# Fitting a helical minibinder to an SLH domain

The surface this minibinder covered belongs to an SLH domain-containing protein from Atopobiaceae. It is built from helices and a neighboring loop, where methionine, alanine, proline and aromatic side chains lie alongside polar residues and arginines.

Target sequence: MSGYEDGSFGPSKSLARAELAQMLYNRAGNPATNPSDVEKYFSDCDSELFYAKAVAWCAKNGYMRGYDNGKFGPTDVMTREQLAMVLWRMDGSPKVTQDLSSYPDASSISSNMVDAMKWAVKKGAIKGVESNGAKKLDPQGKLERSQAATIFMRLYA

Starting binder, 68 residues: QDDDDDDDDERLRRAFRRAARRRGFTVTEREEEAFVEFLKAVREINDAELDPPQIRFLARLGTAFFRA

The two are predicted to dock like this:
Amino acid sequence: MSGYEDGSFGPSKSLARAELAQMLYNRAGNPATNPSDVEKYFSDCDSELFYAKAVAWCAKNGYMRGYDNGKFGPTDVMTREQLAMVLWRMDGSPKVTQDLSSYPDASSISSNMVDAMKWAVKKGAIKGVESNGAKKLDPQGKLERSQAATIFMRLYA
Amino acid sequence: QDDDDDDDDERLRRAFRRAARRRGFTVTEREEEAFVEFLKAVREINDAELDPPQIRFLARLGTAFFRA
């Protein structure tokens, strides 16, 4: 994980999709992976860039599958529900019972990510954010590095 | 200055230095300051104190932001 764009470490900086892939790859112990495979999975990835092994590894295991158009979006900013989806897949995509109706923005969760969000809330990884006196899931919220680190800490520390 | 607030920041800096050393590099004072700010942001999001295992986890995670 290199690439401070302005030479500083910023807790409010967004987390790019390729950066998440690299963090997950590092945590898994950098499993042997052919970086050229990344170009077989995604038309917008480059086997010579830092993320190549990590993105290829995530794709091979089904943890990060990219968009319907064959692109990965290596510099796209992660959202909170997208992170929940990735982590849920890494846990084996378990089905859980979790009521989300107490969150006023639960209806804004993408329909294909509801199971992942239920899982993340049940695991205590996502506890909601205070907004104007209410706790919201903020599923479409762009993920900051400190927010991602908090979710990782709750699951894996 | 060695008051109690500075002791807390120094504990966080020490955890980060230790994690970086385990990965084979040293960190600058600026990088330590950035880590302290990062950890304080996590504390605020978490809305709870962080225990020593959580701090060690975050220190290791933080080294990934400086060195891939």

The structures and outcomes described here all came from computational prediction, and nothing was measured in a binding experiment.

At the start, the binder's helix 2 ran from the target's loop residues F9 and P11, past S146 and T150, to M153 and R154. Its helix 3 lay alongside, covering the target's M23, A149, F152, M153, Y156 and A157. A script chose the swaps, and each variant was built on the best design so far and compared with it.

## Along the target helix that carries M153

The first variant combined N46Q+F57R, and computed binding fell sharply. On helix 2, the binder's N46 had touched the target's M153 and formed a hydrogen bond to R154. On helix 3, F57 had rested against the target's F152, M153, Y156 and A157. The variant could not be placed reliably, so its new contacts were unknown. A charge in that nonpolar patch was plausibly costly, and the longer glutamine may have spoiled the hydrogen bond, but the two effects could not be separated.

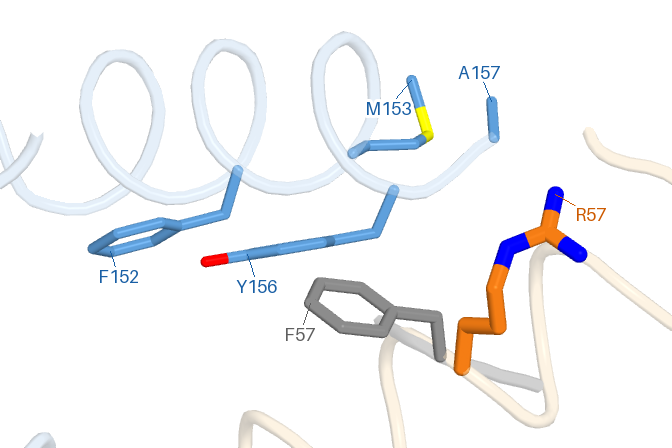
F57R beside the target's F152, M153, Y156 and A157, with the old side chain in gray, the new one in orange and target residues in blue. These views use one predicted model apiece and draw its polar contacts as dashes; the description keeps to bonds found in a majority of the models.

With L58T+F66L, both on helix 3, computed binding went down. The binder's L58 had lain against the target's A149 and M153, whereas the shorter, more polar threonine only grazed M153. Leucine at 66 kept the contact with the target's F9 and added S8. The contacts made position 58 the likelier source of the loss, although neither swap was tested alone.

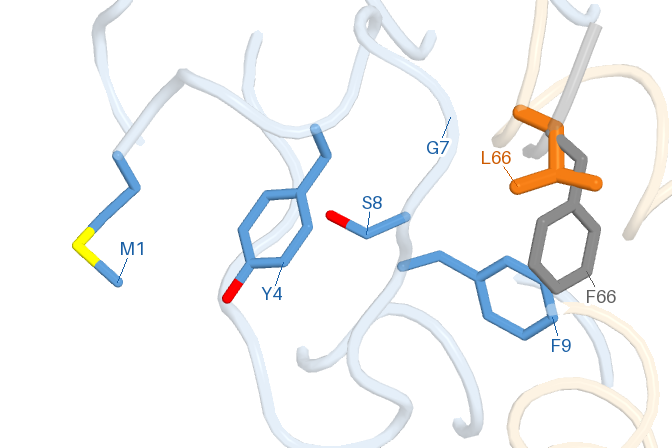
F66L near the target's Y4, S8 and F9.

V42S+I45Q was expected to be a much weaker binder. These helix 2 residues had covered adjoining parts of the target, with V42 on S146, T150 and M153, and I45 on S146, Q147 and T150. No dependable arrangement of the complex emerged once both were polar. Even polar target residues offer carbon atoms to pack against, and branched nonpolar side chains probably covered them better. The starting design remained the best so far.

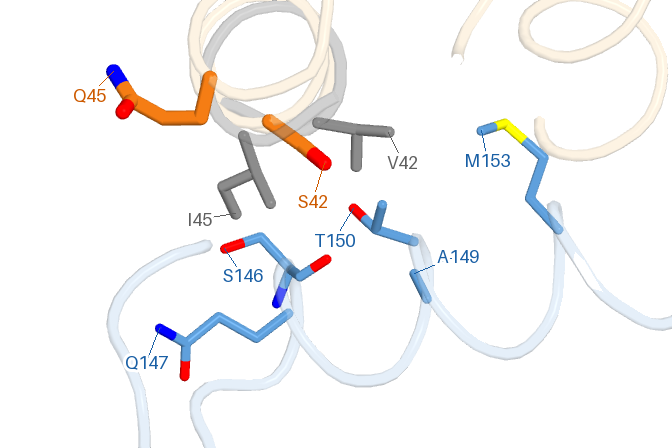
V42S and I45Q, laid onto the earlier design's pose, with the target's S146, Q147, T150 and M153.

## Around the rim of the interface

A68L raised computed binding. The alanine at the binder's C terminus had made no consistent contact, while leucine reached the target's E19. Glutamate has a short hydrocarbon stretch beneath its charge, and the longer side chain may have gained by covering it. This single swap was carried forward.

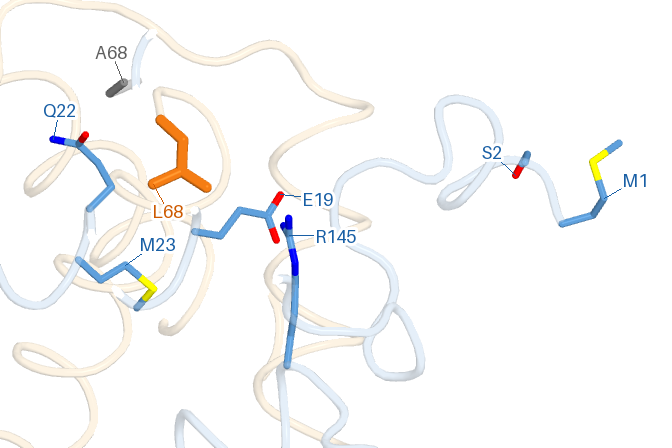
A68L beside the target's E19, Q22 and M23.

Next came L50F, which left computed binding about where it was. In the loop between binder helices 2 and 3, both leucine and phenylalanine leaned on the target's M153. Elsewhere, binder A64 gained a contact with target M23, while binder L58 lost one with target A149. The ring found no new partner of its own, and leucine was retained.

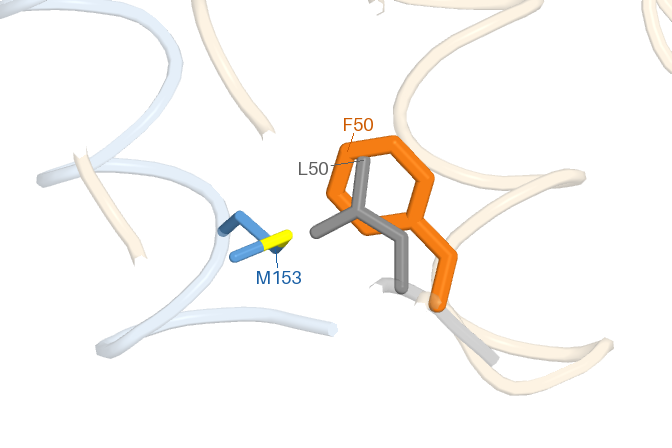
L50F next to the target's M153.

The helix 2 pair E31Y+I45L gave what was expected to be a weaker binder. E31 had only brushed the target's D6, and tyrosine settled against Y4 and F9. Leucine at 45 kept the target's S146 and Q147 and gained a backbone hydrogen bond to R154, but lost T150. Further contacts appeared elsewhere, including binder F66 with target Y4. So many additions did not readily explain a decline, though isoleucine's shape may have suited T150 better. Neither swap was kept.

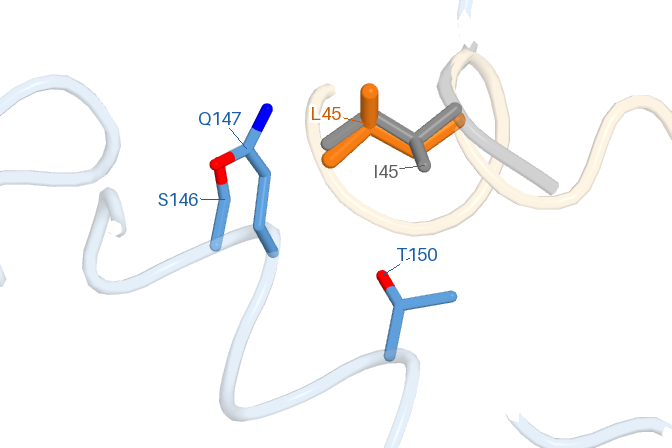
I45L with the target's S146, Q147 and T150.

## The face of helix 3 and its neighbors

Computed binding went up with P53R+A64L. Neither helix 3 position had been in regular contact with the target. Arginine at 53 now reached the target's A157, and leucine at 64 lay across M23, N26 and R27. The longer side chains probably helped by extending the covered surface at both ends of the helix, though their separate contributions were unknown. Both joined A68L in the best design so far.

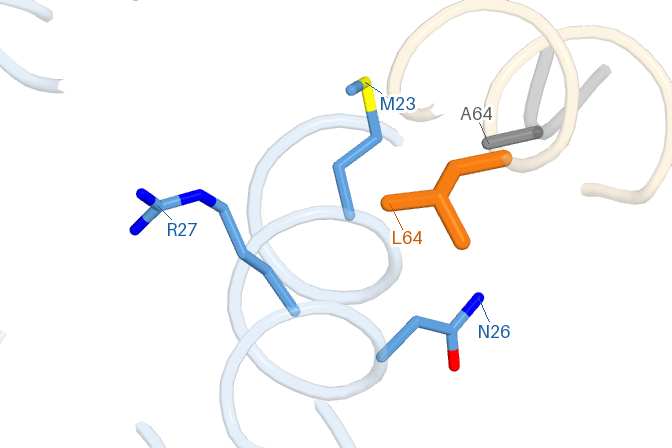
A64L against the target's M23, N26 and R27.

A34N+F57W lowered computed binding. On helix 2, A34 had sat against the target's F9, but asparagine made only glancing contact with S8 and F9. Tryptophan at 57 kept the phenylalanine's partners and added the target's R27, while binder R53 lost its contact with target A157. A polar amide may have been a poor neighbor for the F9 ring, or the bulkier tryptophan may have nudged helix 3. The variant was set aside.

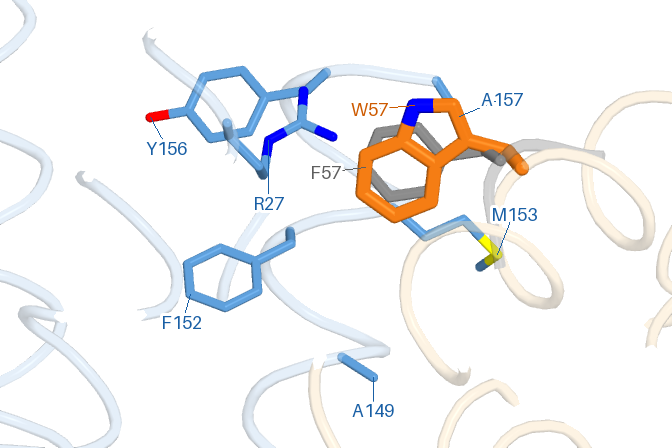
F57W among the target's R27, F152, M153, Y156 and A157.

For E37F+F65Q, the result was a large drop in computed binding. E37 on helix 2 had touched the target's P11, and F65 on helix 3 had nestled among the target's L15, M23 and R145. The variant's position was too uncertain for its contacts to be read. Glutamine may have been too polar for that largely hydrocarbon site, although the new ring at 37 could also have interfered.

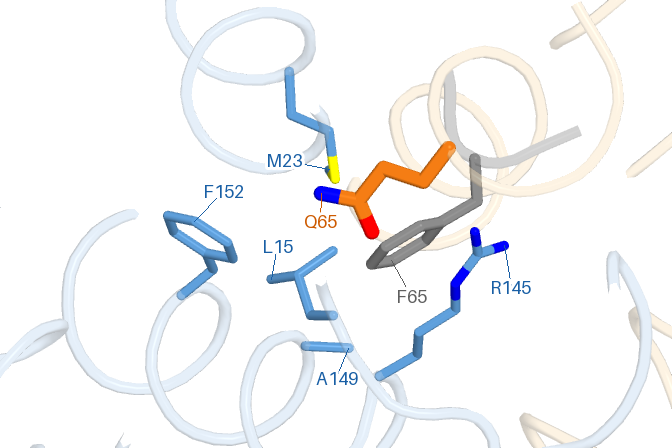
F65Q, laid onto the earlier design's pose, with the target's L15, M23 and R145.

F57S on its own sent computed binding steeply down. Serine still touched the target's A157 but gave up F152, M153 and Y156, and binder L61, a turn along helix 3, lost target M23. A small hydroxyl-bearing side chain apparently suited this nonpolar patch poorly and loosened the neighboring packing as well. Phenylalanine stayed.

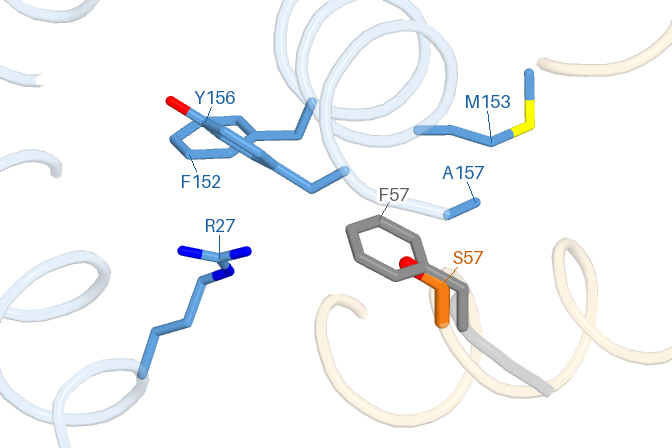
F57S facing the target's F152, M153, Y156 and A157.

## Across both binding helices

R30E+F38L+D51T+F65L was expected to be a stronger binder. On helix 2, glutamate at 30 came lightly against the target's G7, where arginine had made no lasting contact. F38 had covered the target's R145, S146 and A149, and leucine there met P11 and S146. Nearby, binder V42 exchanged target S146 for M153. Loop position 51 had no steady partner before or after, and leucine at 65 on helix 3 kept only the target's M23.

The contacts offered no clear reason for the gain. The leucines may have let the helices settle more comfortably while staying nonpolar, or the changes in charge may have mattered. All four swaps were carried forward together.

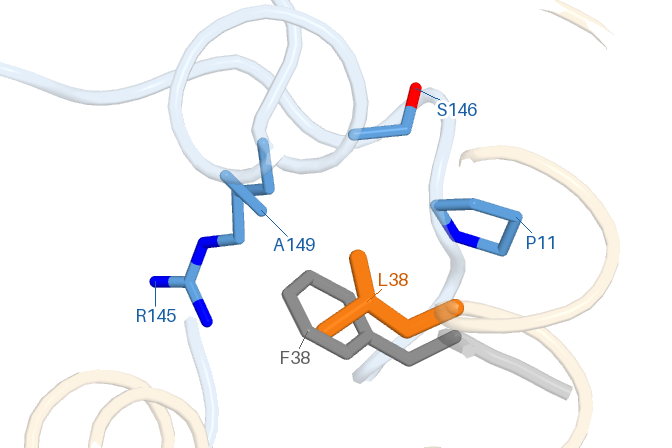
F38L with the target's P11, R145, S146 and A149.

After I45V+L50M+R53K+L58Q, computed binding was far lower. Valine at 45 lost the target's S146, Q147 and T150 and only skimmed R154. Methionine in the binder's loop no longer held the target's M153, and lysine at 53 let go of A157. Glutamine at 58 still met the target's A149 and M153, but brought a polar group to nonpolar partners. The whole binder also shifted, so the lost contacts could not be assigned to individual swaps.

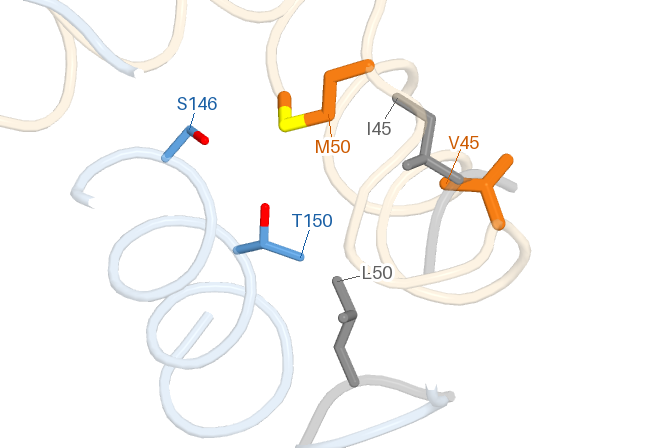
I45V and L50M near the target's S146 and T150, with the old binder laid onto the new pose.

A34G+Q54E+F57V+R67L brought computed binding down. Without alanine's methyl group, position 34 on helix 2 scarcely reached the target's F9. On helix 3, glutamate at 54 kept the target's M153 and added A157, while valine at 57 retained only A157. In the binder's tail, position 67 lost a faint contact with target N26, and L68 lost target M23. Thinner packing at several places may have added up, and glycine also tends to destabilize helices. None of these swaps was kept.

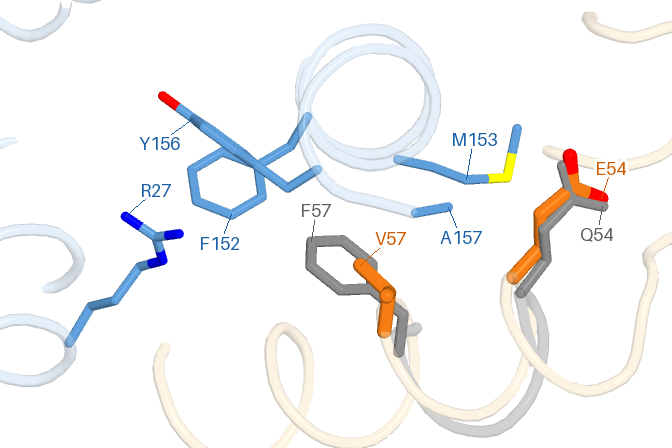
F57V and Q54E beside the target's F152, M153, Y156 and A157.

Tried alone, F57V made little difference to computed binding. Valine again gave up the target's F152, M153 and Y156 and kept A157, which binder Q54 now touched too. This suggested that the preceding decline had depended on the other swaps. Serine at 57 had kept the same partner and fared far worse, so nonpolar character may have mattered more than the ring, though serine was tested in an earlier design. The best design so far kept F57.

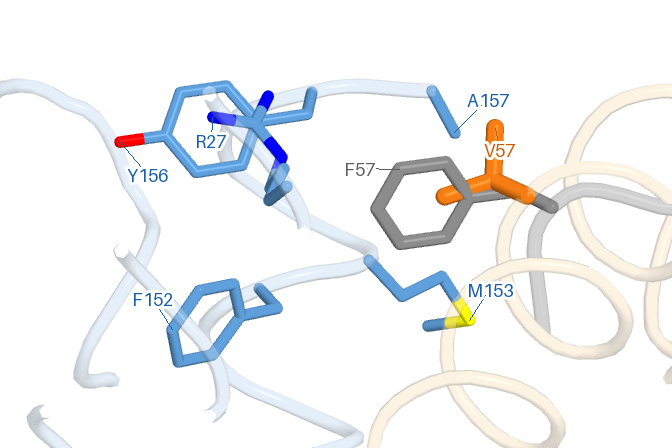
F57V with the target's F152, M153, Y156 and A157.

## Helix 2 and the target's N-terminal loop

The variant E30F+E37M+I45L+L65V was expected to bind more weakly. Phenylalanine at 30 traded a light touch on the target's G7 for contacts with Y4 and E5, and methionine at 37 added the target's F9 to P11. On helix 3, valine at 65 still met target M23. Leucine at 45 kept the target's S146 and Q147 but once more lost T150. That repeated loss hinted at a preference for isoleucine, although I45L was never isolated.

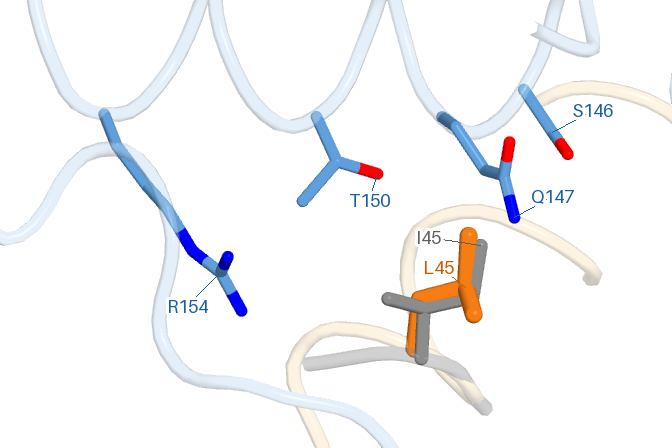
I45L alongside the target's S146, Q147, T150 and R154.

With A41R, computed binding held roughly steady. Alanine and arginine at this helix 2 position both rested on the target's P11. The base of the arginine probably did the same job as the methyl group, while its charged tip found no new partner. The swap was not adopted.

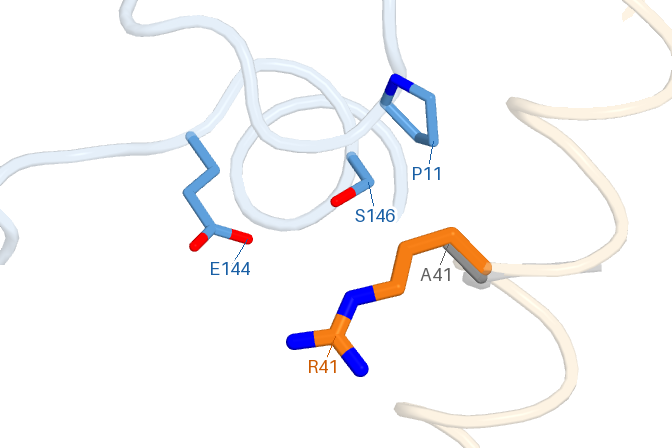
A41R near the target's P11, E144 and S146.

## The interface as a whole

The best design overall came from the R30E+F38L+D51T+F65L variant, which also inherited P53R, A64L and A68L. It was expected to be a much stronger binder than the starting design, and its interface was predicted with confidence.

Final sequence: QDDDDDDDDERLRRAFRRAARRRGFTVTEEEEEAFVELLKAVREINDAELTPRQIRFLARLGTLLFRL

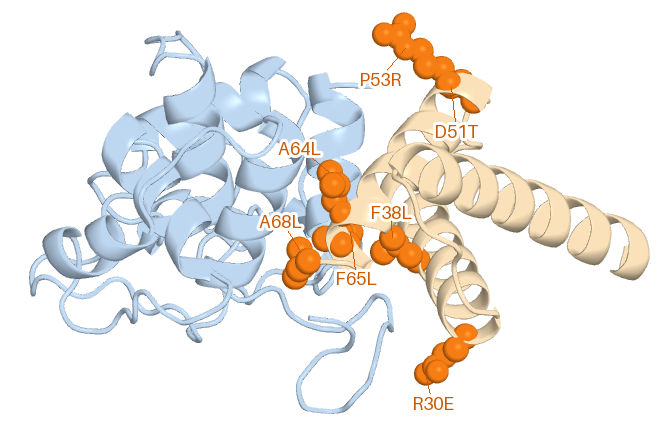
The whole final complex, with the target in pale blue, the binder in pale orange and the side chains that differ from the start as orange spheres.

For this target, the predictions favored a continuous nonpolar face spread over two binder helices. Binder V42 and I45 covered the target around T150, with isoleucine the best-supported choice at 45. Binder L50, F57, L58 and L61 covered the patch around target A149, F152 and M153, and binder N46 supplied a hydrogen bond to target R154. Position 57 tolerated valine as well as phenylalanine. At the target's loop, the binder's small A34 and aromatic F66 met F9, while position 41 accepted alanine or arginine beside P11.

Toward the binder's C terminus, the predictions favored leucine at 68, reaching the target's E19, Q22 and M23. Leucines at binder positions 38, 64 and 65 and arginine at 53 were also favored, though only as parts of combined swaps. The clearest thing to avoid was a small polar residue at 57. Polar replacements at 34, 42, 45, 58 and 65 also appeared only in variants with lower computed binding, always alongside other swaps. Extra contacts were not enough in themselves, since both variants that brought a new aromatic ring to the target's Y4 were expected to be weaker binders.